The target is HI0074, a nucleotidyltransferase substrate binding protein from Cellulosilyticum; the stretch modelled here may be one domain of it.

Target sequence: METTFCREGKSLSYAELTQMLGNMIEKNILGELDQEALEKFYLRLFETTYAKIRDYLELKNYKVVNYRQGLLTASQVKLITKPEVWYEALERKNLIDQGKTTDHLRRFIIDTYYEEMRVLLSVLGEK

The binder is a nanobody, a single antibody domain that usually meets its target through three loops, CDR1 to CDR3.

Starting design: EVQLVESGGGLVQAGGSLRLSCVASGINARLSFVAWYRQPPGNERDWVATIGKIDIQYADSVKGRFTVSRDNAKNTLYLQMNSLEPEDTATYYCWDFLNDIWGQGTLVTVSS

The two are predicted to dock like this:
Amino acid sequence: METTFCREGKSLSYAELTQMLGNMIEKNILGELDQEALEKFYLRLFETTYAKIRDYLELKNYKVVNYRQGLLTASQVKLITKPEVWYEALERKNLIDQGKTTDHLRRFIIDTYYEEMRVLLSVLGEK
Amino acid sequence: EVQLVESGGGLVQAGGSLRLSCVASGINARLSFVAWYRQPPGNERDWVATIGKIDIQYADSVKGRFTVSRDNAKNTLYLQMNSLEPEDTATYYCWDFLNDIWGQGTLVTVSS
Repeated sequence: METTFCREGKSLSYAELTQMLGNMIEKNILGELDQEALEKFYLRLFETTYAKIRDYLELKNYKVVNYRQGLLTASQVKLITKPEVWYEALERKNLIDQGKTTDHLRRFIIDTYYEEMRVLLSVLGEK
Repeated sequence: EVQLVESGGGLVQAGGSLRLSCVASGINARLSFVAWYRQPPGNERDWVATIGKIDIQYADSVKGRFTVSRDNAKNTLYLQMNSLEPEDTATYYCWDFLNDIWGQGTLVTVSS
């Protein structure tokens, strides 16, 4: 059954996306993105990550009704350990969704958000 | 709307070479930020290479054997695969990772 997962033409898994981001940072391919492309990519990173958090919480029978409540619950059950970083990530997403600028996004991804993605991946026990 | 199409797959003996193409078509089609992935039969998808405008990162398992090149006039990326081994057998996919567009894949079979 696992060999029949929807892999054809589908988005990367959370583990694959985290690995790809790491590869982009190592060779500074992330640095080649202009602001618009960087924001588009960041939104993908955030939505994929949050979907993983939501799936975990729902599997554990927690109700998730919005982004902020989901992050709070994730912190309470120790799925994430630095809720302030995740709240900043959400605020940056919201600014982008509103068409507003968010300063130093590339630096935030490289220095802060990527590490939190790796920590979450480890807590979930995924490869 | 942009579409990606891989081609150039086929059967090749170990030690041989094959060149895959990834062609983008559609209005404003570009291949600036692409990744190559491969899925061996019955196995999980493997990362092969991530291609930016300037820099390229290759998976360790293909470094020195696989090389990416571009033909911007044709909106085409090429994956030159040399010194092929049976473990390179897979369906190869190109992926525009900014726009989340996958090609349909092209099958490469390396016989021992």

Residues are numbered sequentially along each chain, not by an antibody scheme. Every structure and every outcome below was computed, not measured in a laboratory.

In its modelled pose, the starting design sat on a surface built from several target helices and the loops beside them. Phe33 in CDR1 packed on the target's Ile29, Glu32 and Leu33. In CDR2, Thr50 touched Ile29, while the backbone of Lys53, Ile54 and Asp55 hydrogen-bonded to Glu32. CDR3 supplied Trp95 against Leu12 and Met20, Phe97 against Met20 and Met24, Leu98 against Ala37 and Phe41, Asn99 with a hydrogen bond to Lys40, and Asp100 against Arg44. From the framework, Arg45 formed a salt bridge with the target's Glu16. This design was the first reference, the best so far, against which each variant was compared.

## Phe33Trp with Asn99Thr

The first variant combined Phe33Trp in CDR1 with Asn99Thr in CDR3. It was predicted to weaken binding greatly, and the reference stayed as it was. Phe33 had packed on the target's Ile29, Glu32 and Leu33, and Asn99 had hydrogen-bonded to Lys40. The variant gave no dependable placement, so its new contacts cannot be read. Tryptophan's extra bulk may have been hard to fit, but the pair leaves the blame unassigned.

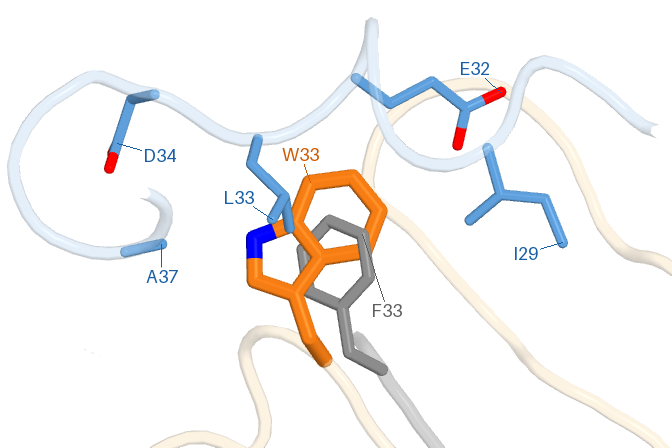
Phe33Trp, with the old side chain in gray, the new one in orange and the target's Ile29, Glu32, Leu33, Asp34 and Ala37 in blue. The close-ups each come from a single predicted structure, whose polar contacts are dashed; a bond that most other predictions lack is treated as absent in the text.

## Trp95Phe

This variant carried one CDR3 substitution, Trp95Phe, and was predicted to strengthen binding. It became the new reference. Trp95 had packed on the target's Leu12 and Met20; Phe95 kept only Leu12. Nearby, the binder's Tyr37 and Thr50 now packed on Met20, and Gln39 reached the target's Phe5. The smaller ring probably left room for these neighbors.

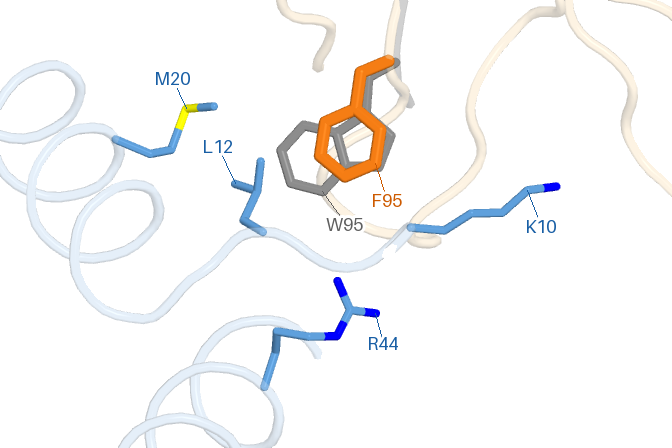
Trp95Phe, with the target's Lys10, Leu12, Met20 and Arg44.

## Phe33Trp with Thr50Ser

Here Phe33Trp returned, joined by Thr50Ser in CDR2. The calculation strongly disfavored the pair, and the reference was kept. Phe33 had its packing on the target's Ile29, Glu32 and Leu33 to lose, and Thr50 its contact with Met20. No reliable arrangement emerged to show what replaced them. Trp33 had now appeared in two poor variants, each time with a partner, so its bulk was suspect but not proven at fault.

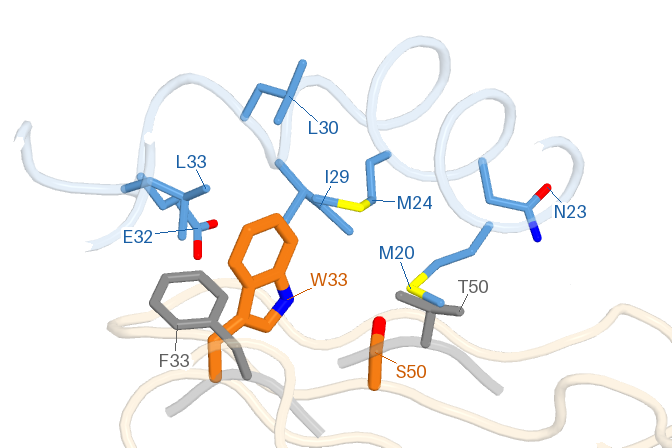
Phe33Trp and Thr50Ser, with the target's Met20, Asn23, Met24, Ile29, Leu30, Glu32 and Leu33.

## Ile51Met with Leu98Asn

This variant paired Ile51Met in CDR2 with Leu98Asn in CDR3. Binding was predicted to be much weaker, leaving the reference unchanged. Ile51 had only grazed the target's Ile29. Leu98 did more: it packed on Leu33 and Phe41, while its backbone hydrogen-bonded to Arg44. The variant's pose was too uncertain to interpret. Polar asparagine is a poor match for those greasy target residues, a likely but unisolated cause.

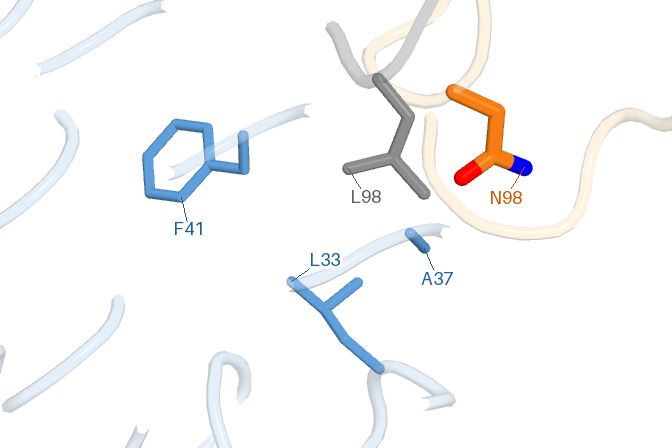
Leu98Asn, with the target's Leu33, Ala37 and Phe41.

## Thr50Tyr with Ile54Tyr

Two CDR2 residues became tyrosine together: Thr50Tyr and Ile54Tyr. The pair was heavily disfavored by the calculation and was not carried forward. Thr50 had packed on the target's Met20; Ile54 had packed on Glu32 and hydrogen-bonded to it through its backbone. The model could not place the variant convincingly. Two large rings may simply have been too much for this part of the interface, though which one mattered more is unknown.

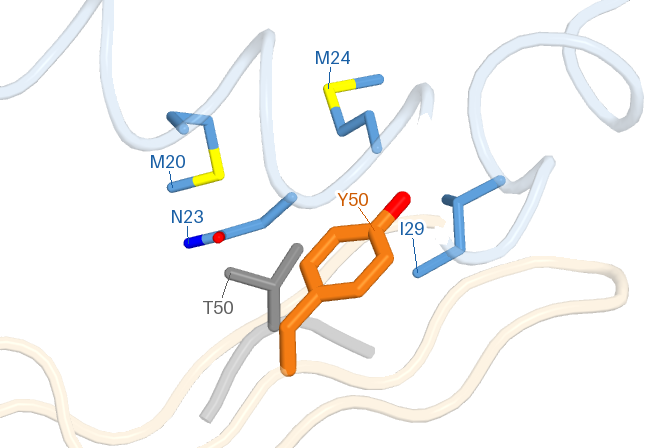
Thr50Tyr, laid onto the earlier design's pose, with the target's Met20, Asn23, Met24 and Ile29.

## Thr50Phe with Phe97Leu

This variant put Thr50Phe in CDR2 alongside Phe97Leu in CDR3. It was predicted to weaken binding greatly, so the reference held. Yet Phe50 touched more of the target than Thr50 had, packing on Asn23, Met24 and Ile29 as well as Met20. Leu97 still packed on Met20 and Met24 but lost the backbone hydrogen bond to Arg44. The binder's Gln57 also lost its hydrogen bond to the target's Glu26. Perhaps the larger residue 50 gained contact at its neighbors' expense.

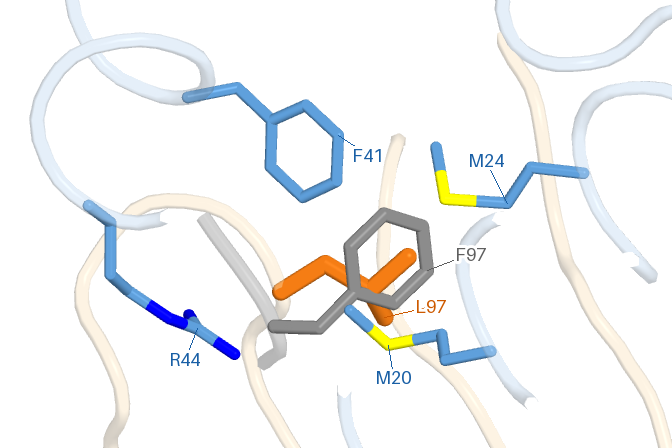
Phe97Leu, with the target's Met20, Met24, Phe41 and Arg44.

## Leu98Asn with Asp100Val

Both substitutions, Leu98Asn and Asp100Val, fell in CDR3. Together they were predicted to cost a great deal of binding, and the reference remained in place. Leu98 had packed on the target's Leu33 and Phe41, and Asp100 on Arg44. No trustworthy pose showed where the new side chains went. One swap put a polar group where an oily one had been, and the other removed a negative charge beside a positive one; either could plausibly have hurt.

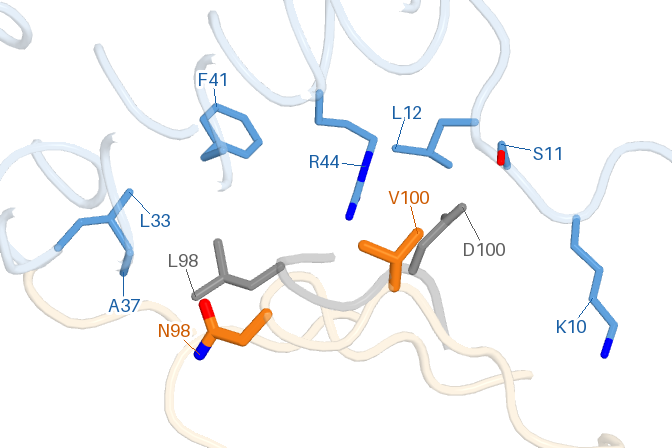
Leu98Asn and Asp100Val, laid onto the earlier design's pose, with the target's Lys10, Ser11, Leu12, Leu33, Ala37, Phe41 and Arg44.

## Gly52Asn with Asp100Asn

This variant joined Gly52Asn in CDR2 to Asp100Asn in CDR3. The calculation disfavored it by a wide margin, and the reference did not change. Gly52 had only light contact with the target's Ile29 and Glu32, whereas Asp100 packed on Arg44. The new placement was unclear. Asparagine is close to aspartate in size but uncharged, so losing the charge near Arg44 may have mattered; the change at Gly52 clouds the reading.

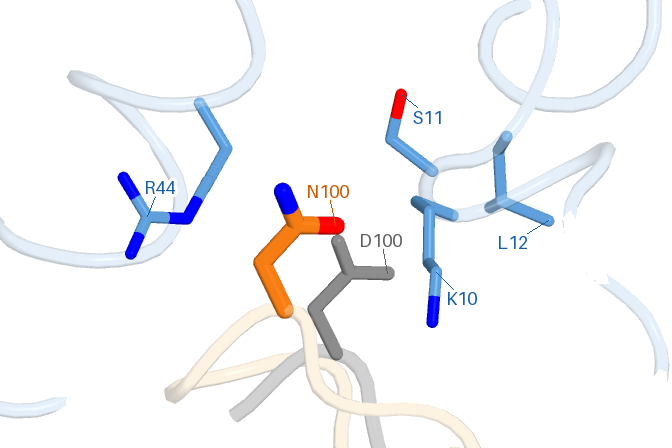
Asp100Asn, with the target's Lys10, Ser11, Leu12 and Arg44.

## Gly52Ser

Gly52Ser was tested alone. Even this small substitution was predicted to weaken binding greatly, and the reference stood. Gly52 had lain close to the target's Ile29 and Glu32 with little contact, and the variant settled into no firm pose. Glycine has no side chain, so even serine's small one may have been crowded here.

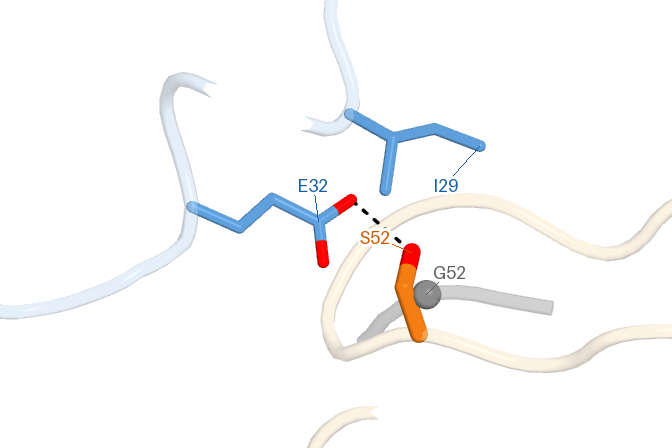
Gly52Ser, with the target's Ile29 and Glu32.

## Asp55Glu with Asn99Ile

This variant combined Asp55Glu in CDR2 with Asn99Ile in CDR3. Predicted binding was about the same, and the reference was retained. Asp55 had placed its negative charge close to the target's Glu32, also negative. Glu55 kept the backbone hydrogen bond to Glu32 and packed on Lys27, a better match in charge. Ile99 gave up the hydrogen bond to Lys40 and only brushed Arg44. A gain and a loss may have cancelled out, but the pair cannot show that.

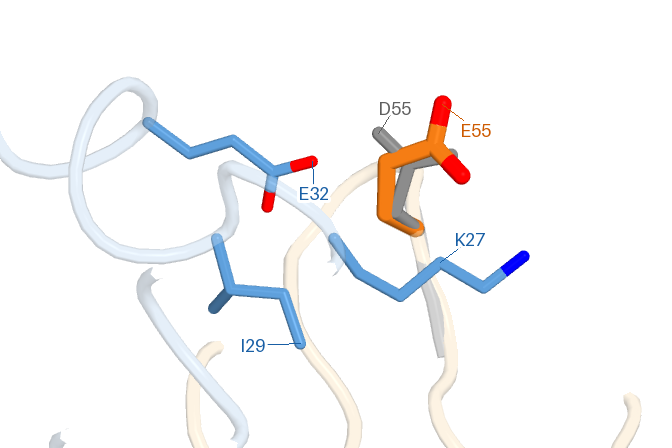
Asp55Glu, with the target's Lys27, Ile29 and Glu32.

## Thr50Arg with Leu98Lys

Two positively charged residues came in together, Thr50Arg in CDR2 and Leu98Lys in CDR3. Binding was predicted to suffer badly, so neither was kept. Thr50 had packed on the target's Met20, and Leu98 on Leu33 and Phe41. The variant's own contacts could not be resolved. Charged side chains are poorly suited to such nonpolar surroundings, which may explain the result without separating the two.

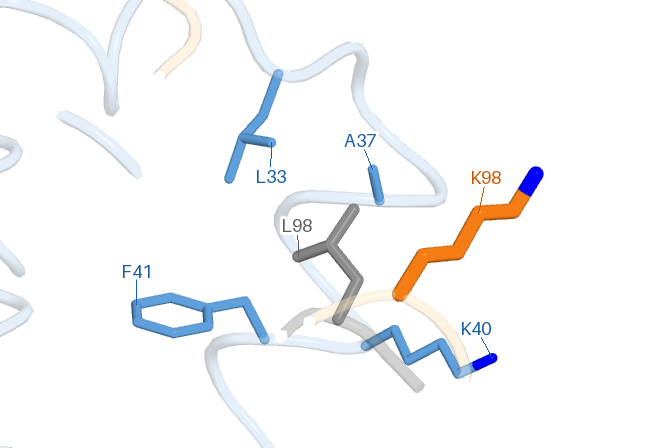
Leu98Lys, laid onto the earlier design's pose, with the target's Leu33, Ala37, Lys40 and Phe41.

## Ile54Val with Asn99Arg

Ile54Val in CDR2 was paired with Asn99Arg in CDR3. The calculation strongly disfavored this variant, and the reference was unchanged. Val54 kept the backbone hydrogen bond to the target's Glu32 but lost the packing on it. Arg99 held no lasting contact in place of Asn99's hydrogen bond to Lys40. Repulsion between arginine and the target's positive Lys40 is a reasonable suspicion, though Ile54Val may have contributed.

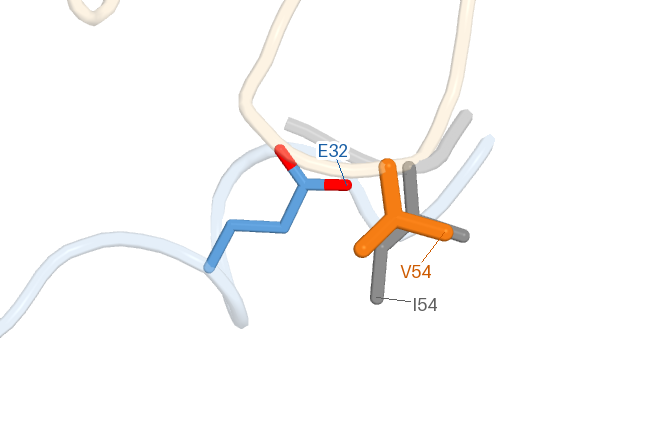
Ile54Val, with the target's Glu32.

## Phe97Leu

This time Phe97Leu was made alone. Predicted binding was essentially unchanged, and the reference was kept. Leu97 still packed on the target's Met20, without Phe97's contact with Met24, and its backbone kept the hydrogen bond to Arg44. Leucine, also nonpolar, seems an adequate stand-in. That shifts suspicion for the earlier Thr50Phe pair toward Phe50, or toward the combination.

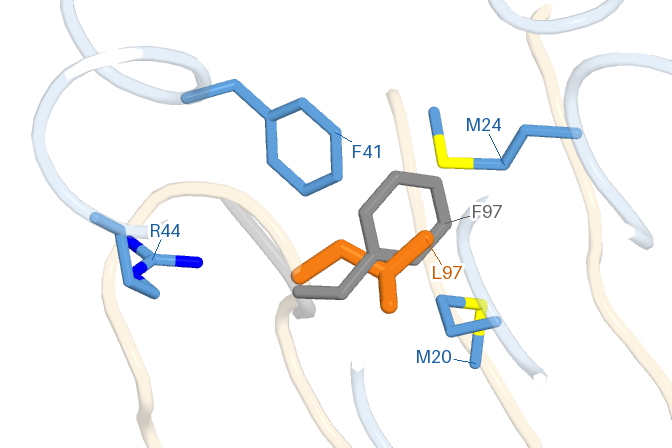
Phe97Leu on its own, with the target's Met20, Met24, Phe41 and Arg44.

## Phe33Leu

Phe33Leu, a single CDR1 substitution, was predicted to weaken binding, and the reference stayed. Phe33 had packed on the target's Ile29, Glu32 and Leu33. Leu33 of the binder turned instead to the target's Met20, Met24 and Phe41, and the contacts of Phe97 and Leu98 shifted. Leucine is smaller and lacks the aromatic ring, so it probably could not fill the same place.

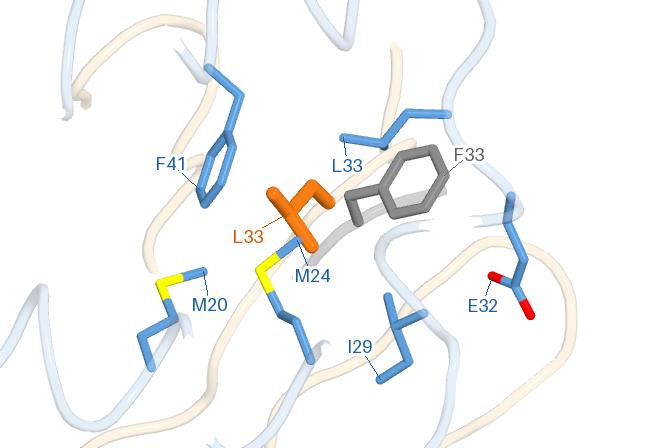
Phe33Leu, with the target's Met20, Met24, Ile29, Glu32, Leu33 and Phe41.

## Asp55Ser with Phe97Glu

This variant joined Asp55Ser in CDR2 to Phe97Glu in CDR3. It was predicted to bind far more weakly, and the reference was kept. The binder moved to a different site, where Ser55 met the target's Glu88, Phe108 and Thr112 and Glu97 formed a salt bridge with Arg92. A charged Glu97 would sit poorly against Met20 and Met24, which may have favored the move, but Asp55Ser changed too.

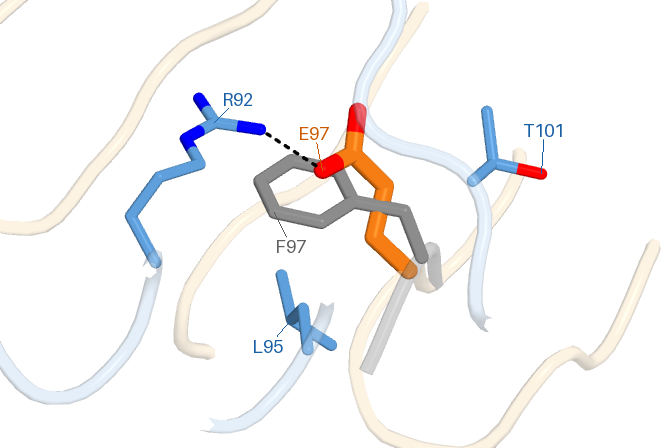
Phe97Glu in the new pose, with the old binder laid onto it and the target's Arg92, Leu95 and Thr101.

## Asp100Ser

Asp100Ser was tried by itself. The predicted loss of binding was large, and the reference remained. Asp100 had packed on the target's Arg44; with serine, no clear pose was found. Serine is smaller and uncharged, so the missing negative charge beside Arg44 is the likeliest reason.

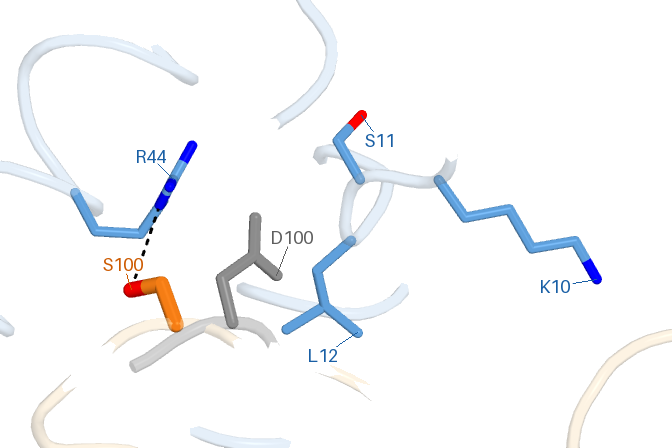
Asp100Ser, with the target's Lys10, Ser11, Leu12 and Arg44.

## Asp55Glu with Phe95Thr

Asp55Glu came back, now with Phe95Thr in CDR3. The calculation favored this variant, which replaced the reference. Glu55 packed on the target's Lys27 and Ile29 and kept its backbone hydrogen bond to Glu32. Thr95 made no lasting contact, giving up Phe95's packing on Leu12. Arg45 gained a hydrogen bond to the backbone of the target's Lys10, while Leu98 lost its backbone hydrogen bond to Arg44. Glu55's longer reach toward positive Lys27 may have helped, but the two substitutions were not separated.

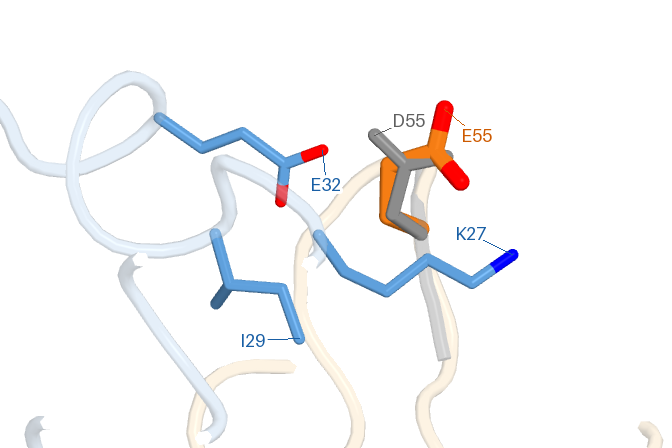
Asp55Glu, with the target's Lys27, Ile29 and Glu32.

## The best design

The last variant was the overall best, with predicted binding far stronger than the starting design's. It differs from that design at two positions: Asp55 became Glu, and Trp95 became Thr by way of Phe.

Final design: EVQLVESGGGLVQAGGSLRLSCVASGINARLSFVAWYRQPPGNERDWVATIGKIEIQYADSVKGRFTVSRDNAKNTLYLQMNSLEPEDTATYYCTDFLNDIWGQGTLVTVSS

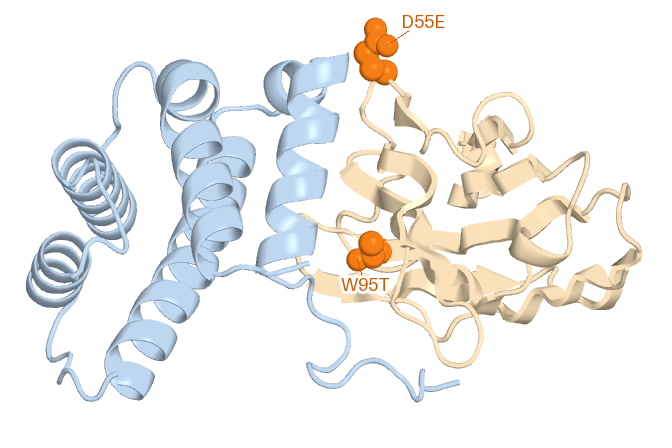
The whole final complex, with the target in pale blue, the binder in pale orange and the side chains that differ from the start as orange spheres.

## What this target wants from a binder

The predictions favor a nonpolar core with well-placed charges around it. Position 33 wants phenylalanine: leucine alone was worse, and tryptophan did badly in both pairs. Position 97 needs a nonpolar side chain against the target's Met20, and phenylalanine or leucine will do. Leu98 suits the target's Leu33 and Phe41; asparagine and lysine fared badly there, though always with partners.

Position 100 calls for aspartate near the target's Arg44. Serine alone was much worse, and the final model shows a salt bridge. Position 55 seems to suit glutamate, which can reach Lys27, but its benefit was never isolated. At 99, asparagine's hydrogen bond to Lys40 looks useful rather than essential, and arginine is best avoided.

Gly52 should stay glycine, and Thr50 is best left alone, since every replacement came in a poor pair. Position 95 needs no large aromatic: phenylalanine beat tryptophan, and threonine was accepted alongside Glu55. Finally, more contact is not always better: Phe50 touched more of the target in a variant predicted to bind far worse.